Side-chain changes in a minibinder against DsrF

The target is the intracellular sulfur oxidation protein DsrF from Shewanella.

Target sequence: MKKLCVVFSKAPHGTATGREALDFAMLAASYDLQTSLLFADEGVLHLVSNQQPESIGCRDYIATFGALEFYDIENLYVCQHSLEQFGIEPDTLPLDVEVLSSDAVRAHFGAVDEVVVY

Starting binder sequence: SRKISSKEFARKHGITAEYKNDVKYVATLVALLFKDKKPVSVEDLEEMLKKFEGYPKAAKVLRVLIEEKKKNPDVSIEEKLEALENN

All structures and binding effects here are model predictions, and experiments might show something different.

The first variant changes the binder by Lys24→Thr/Asp36→Ala. Lys24, in helix 2, only grazes target Val117, while the loop residue Asp36 forms a salt bridge with target Lys2. The variant underperforms the starting design in silico. It cannot be placed reliably on the target; losing the salt bridge may contribute, but the two changes cannot be separated.

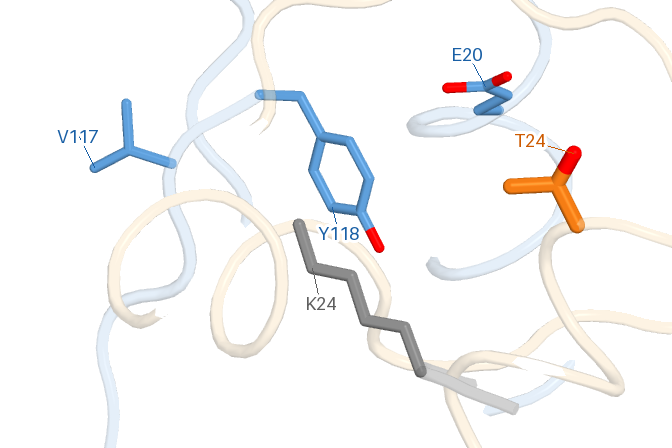
Lys24→Thr overlaid on the earlier pose near target Glu20, Val117 and Tyr118, with the old side chain gray, the new one orange and target residues blue. These views use one predicted model apiece and draw its polar contacts as dashes; the text goes by what most predictions agree on, which may be fewer bonds.

Next comes Lys51→Asn/Tyr55→Ile. Binder Lys51, in helix 3, hydrogen-bonds to the backbone of target Ser30 and rests against Ser30 and Tyr31, while the loop residue Tyr55 contacts target Asp23 and Leu27. The predicted effect is negative, and no dependable binding geometry emerges. Either shorter side chain may fail to reach its former partners.

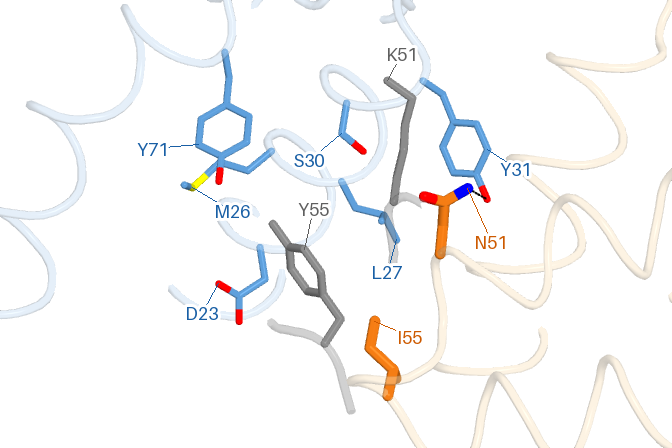
Lys51→Asn/Tyr55→Ile, with target Asp23, Leu27, Ser30 and Tyr31.

Asn21→Ala changes a helix 2 residue that touches and hydrogen-bonds to target Glu20. The result is a large predicted gain, and this variant becomes the working design. Ala21 still touches Glu20, without the hydrogen bond. Elsewhere, binder Leu32 gains a backbone hydrogen bond to target Lys2 and binder Lys35 a salt bridge to target Glu114, while some contacts disappear, including the Asp36 salt bridge. Small, helix-favoring alanine may let the helix settle better.

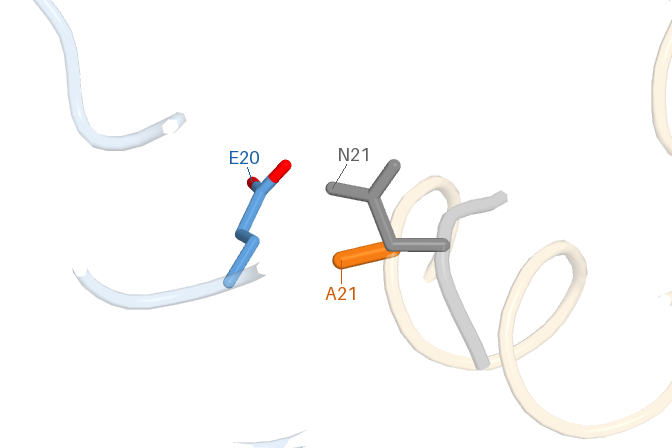
Asn21→Ala beside target Glu20.

Tyr55→Lys replaces a binder residue that now lies against target Asp23 and Leu27 and hydrogen-bonds to their backbones. A large predicted loss follows, with no well-defined complex. A flexible, charged chain probably cannot cover the leucine as an aromatic ring does.

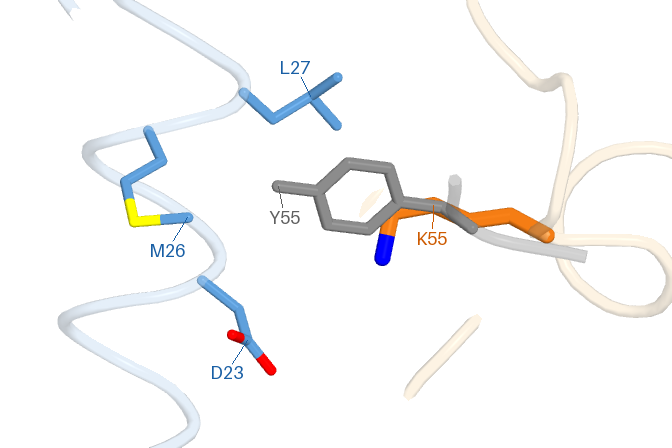
Tyr55→Lys, with target Asp23, Met26 and Leu27.

Binder Leu33, in helix 2, rests on target Tyr31. The Leu33→Lys variant underperforms badly in silico, and its position on the target is uncertain. The likely cost is placing a charge in a hydrophobic contact.

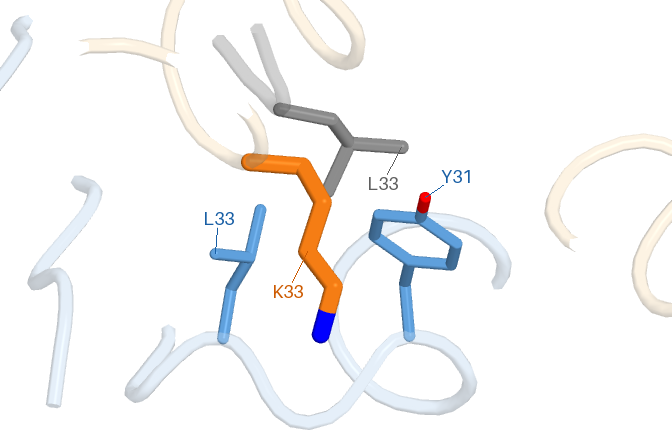
Binder Leu33→Lys near target Tyr31 and Leu33.

Thr28→Phe enlarges a helix 2 residue that contacts target Phe24 and Val116. The predicted effect is strongly negative. No reliable complex is available to explain it, although the ring may be hard to accommodate in this particular design.

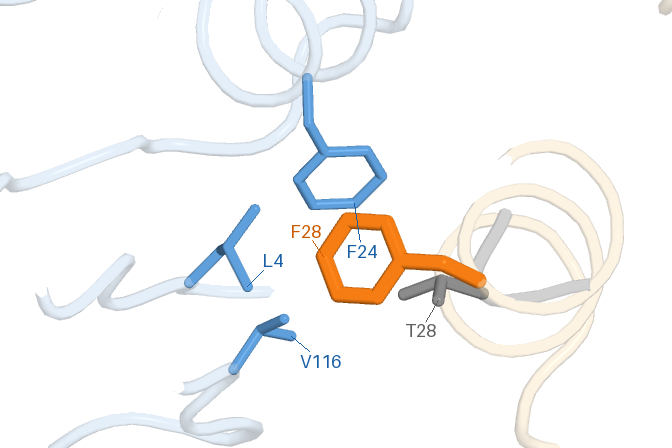
Thr28→Phe overlaid on the earlier pose, with target Leu4, Phe24 and Val116.

Ala21→Ser adds a hydroxyl to the binder side chain touching target Glu20. This brings a predicted loss, even though Ser21 keeps the contact and adds a hydrogen bond. Both serine and asparagine bond to Glu20 yet trail alanine, suggesting that the bond does not repay the cost of desolvation or lower helix propensity.

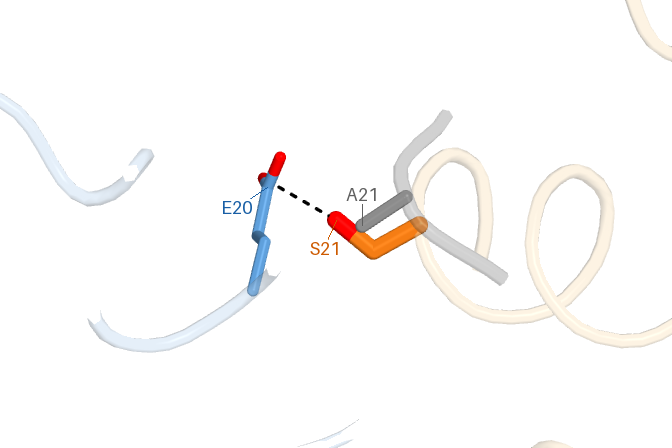
Ala21→Ser beside target Glu20.

Phe52→Met changes a binder loop residue that sits against target Leu27. The variant outperforms the working design in silico and takes its place. Met52 only brushes target Leu27 and Tyr31, and binder Tyr55 loses its hydrogen bond to the target Asp23 backbone, so the contacts do not explain the gain.

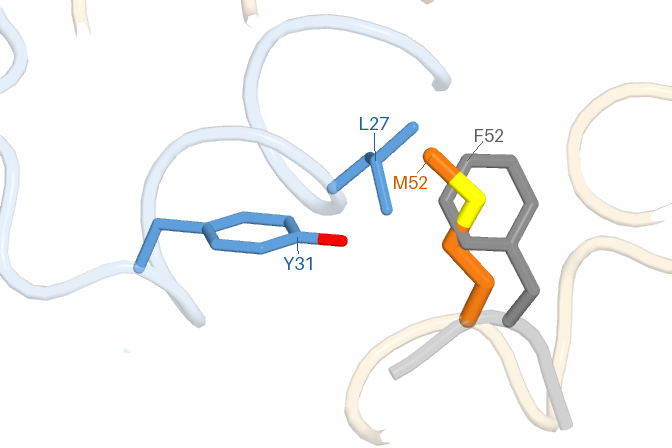
Phe52→Met, with target Leu27 and Tyr31.

Lys51→Leu removes the charge from a binder residue leaning on target Tyr31. The predicted loss is large, and the binder finds no clear placement. This site may be partly exposed and better suited to a polar side chain.

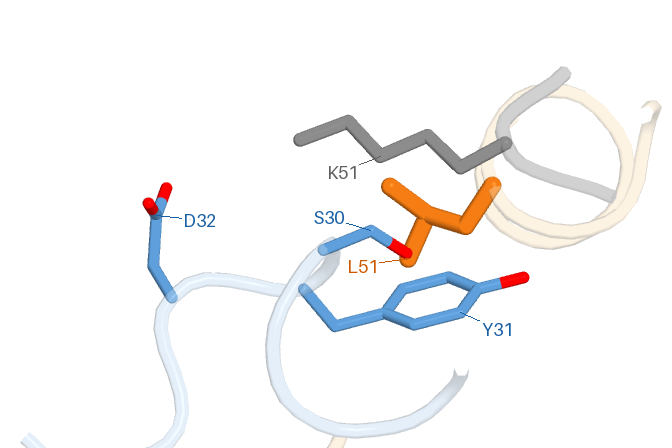
Lys51→Leu overlaid on the earlier pose, with target Ser30, Tyr31 and Asp32.

Binder Lys35, in the loop after helix 2, lies against target Lys2 at this stage. Lys35→Met leaves predicted binding essentially unchanged and is not kept. Methionine makes the same contact, which suggests that the contact needs no charge.

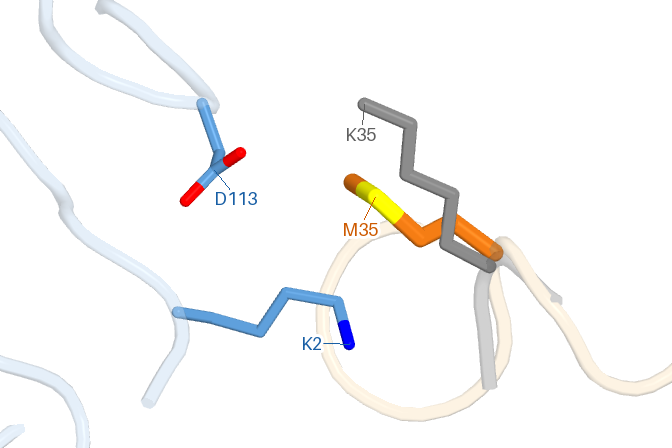
Lys35→Met near target Lys2 and Asp113.

Thr28→Phe is now applied to the design carrying Met52, where binder Thr28 contacts only target Phe24. This time the predicted effect is neutral, and threonine stays. The ring reaches target Phe24, Val116 and Tyr118 without net benefit. Given the earlier large loss, tolerance for bulk here seems to depend on the rest of the binder.

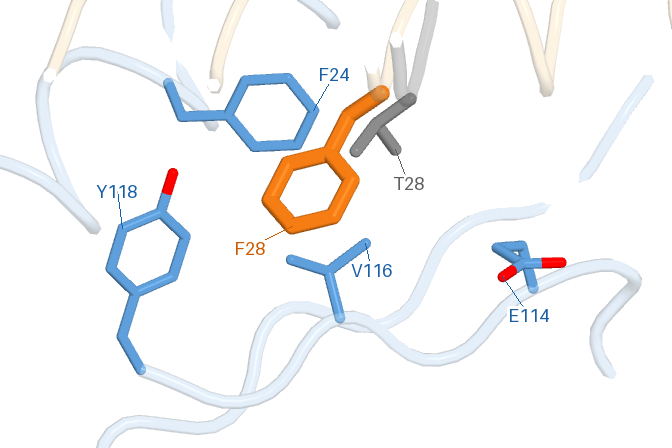
Thr28→Phe, with target Phe24, Val116 and Tyr118.

Lys35→Arg retains the positive charge on the binder residue next to target Lys2. The variant performs about the same in silico and is not carried forward. Arg35 instead hydrogen-bonds to the target Asp113 backbone and forms a salt bridge with target Glu114. Competition from water may limit the value of these bonds.

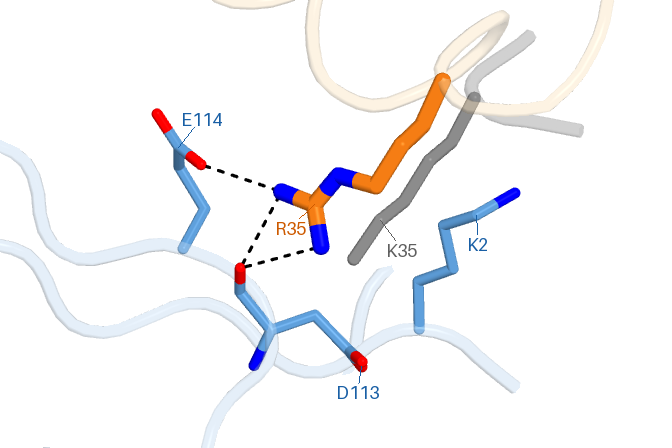
Lys35→Arg, with target Lys2, Asp113 and Glu114.

Leu29→Phe changes a helix 2 residue nestled among target Phe24, Leu27, Ala28 and Tyr31. The outcome is a large predicted loss. Phe29 keeps those partners and also reaches target Leu33, but binder Lys24 loses contact with target Tyr118, and the hydrogen bond from binder Tyr55 moves from the backbone of target Leu27 to that of Asp23. The larger ring probably shifts an interface that leucine already fits.

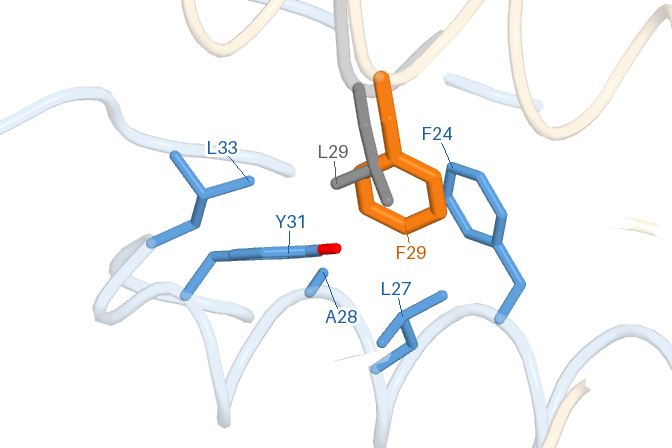
Leu29→Phe among target Phe24, Leu27, Ala28, Tyr31 and Leu33.

Leu32→Phe/Leu33→His alters neighbors in helix 2. Binder Leu32 touches target Leu4 and Glu114, and binder Leu33 touches target Tyr31 and Leu33. The pair underperforms by a wide margin in silico and yields no trustworthy complex. Added bulk at 32, added polarity at 33, or both could be responsible.

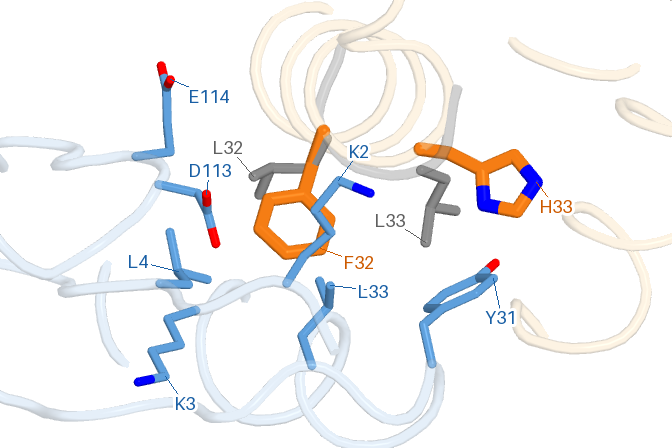
Leu32→Phe/Leu33→His overlaid on the earlier pose, with target Leu4, Tyr31, Leu33 and Glu114.

Tyr25→Arg replaces a helix 2 residue that contacts target Glu20, Phe24 and Tyr118 and hydrogen-bonds to the Glu20 backbone. The predicted effect is sharply negative. Arg25 retains only target Phe24, while binder Ala21 parts from target Glu20 and binder Lys24 from target Tyr118. Tyrosine appears to anchor this end of the helix.

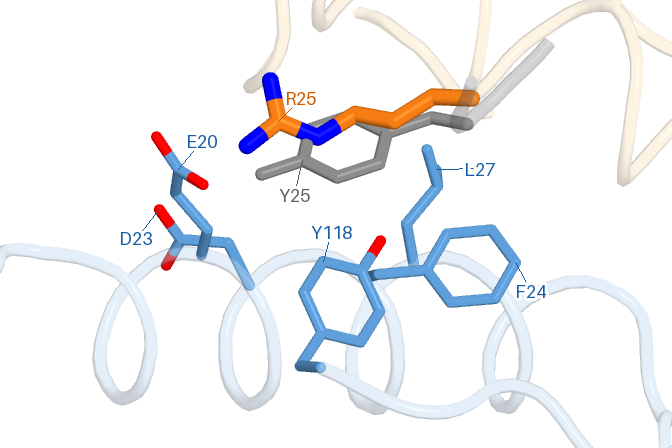
Tyr25→Arg, with target Glu20, Phe24 and Tyr118.

Leu33→Val shortens the binder side chain that meets target Tyr31 and Leu33. It gives a large predicted loss. Val33 keeps Tyr31 and gains a backbone hydrogen bond to target Lys2, but no longer reaches target Leu33. Together with the lysine result, this suggests that the site needs both reach and hydrophobicity; valine is also less favorable in helices.

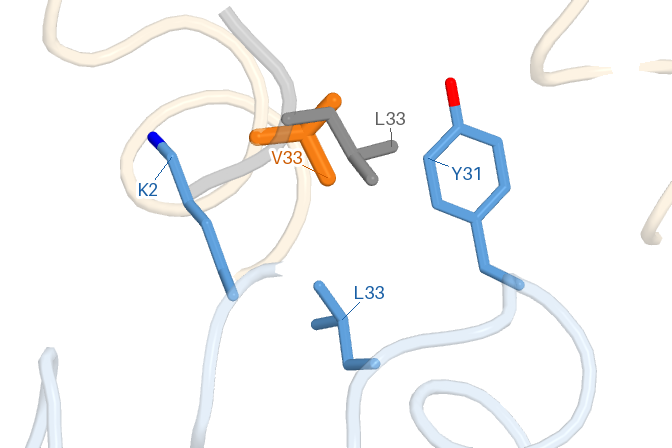
Binder Leu33→Val near target Lys2, Tyr31 and Leu33.

Ala31→Arg/Lys51→Ser changes binder Ala31, a helix 2 residue with no consistent target contact, and binder Lys51, which rests on target Tyr31. The variant outperforms in silico and becomes the working design. Arg31 forms a salt bridge with target Glu114, and Ser51 still touches Tyr31. Binder Leu32 adds contacts with target Lys2 and Leu33, and binder Lys35 hydrogen-bonds to the target Asp113 backbone. The new charge pair may help, but neither change is tested alone.

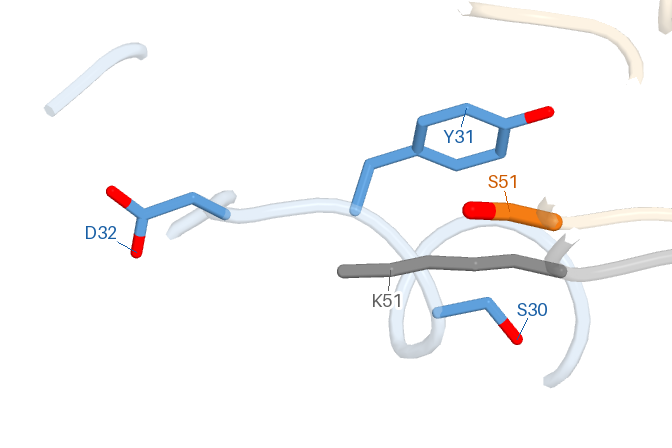
Lys51→Ser, with target Ser30, Tyr31 and Asp32.

Leu32→Glu changes a binder residue now surrounded by target Lys2, Leu4, Leu33, Asp113 and Glu114. The predicted loss is large, with no convincing bound arrangement. A carboxylate is probably ill suited both to the leucines and to the acidic neighbors.

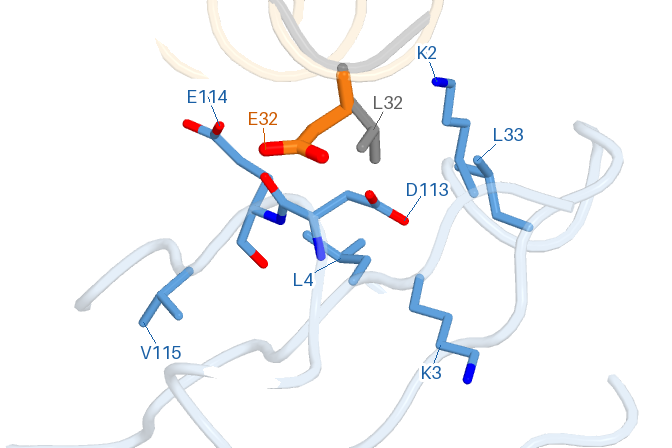
Leu32→Glu overlaid on the earlier pose, with target Lys2, Leu4, Leu33, Asp113 and Glu114.

The best design overall carries Asn21→Ala/Ala31→Arg/Lys51→Ser/Phe52→Met. It shows a large predicted gain over the start, and its interface is modelled with confidence.

Final binder sequence: SRKISSKEFARKHGITAEYKADVKYVATLVRLLFKDKKPVSVEDLEEMLKSMEGYPKAAKVLRVLIEEKKKNPDVSIEEKLEALENN

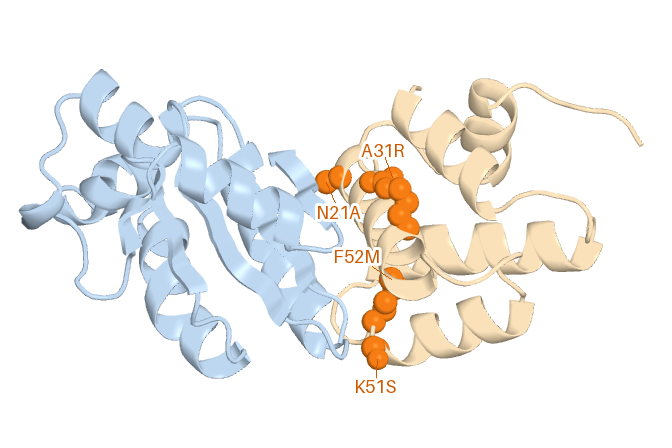
The final complex, with the target pale blue, the binder pale orange and side chains that differ from the start as orange spheres.

For this target, the predictions favor a helix that lays closely fitted hydrophobic side chains across target Leu4, Phe24, Leu27, Tyr31 and Leu33. Binder Tyr25, Leu29, Leu32 and Leu33 carry this interface, supported by Tyr55 against target Leu27. Around that core, they favor alanine over asparagine or serine at binder position 21, and methionine over phenylalanine at 52. Arginine at 31, facing target Glu114, and serine at 51 are favored as a pair. Position 35 accepts lysine, methionine or arginine, while threonine is safer than phenylalanine at 28.

The predictions argue against charged replacements at binder positions 25, 32, 33 and 55, phenylalanine at 29, valine at 33 and leucine at 51. Extra contacts or hydrogen bonds alone do not ensure better predicted binding, and the fit of the whole helix appears to matter more.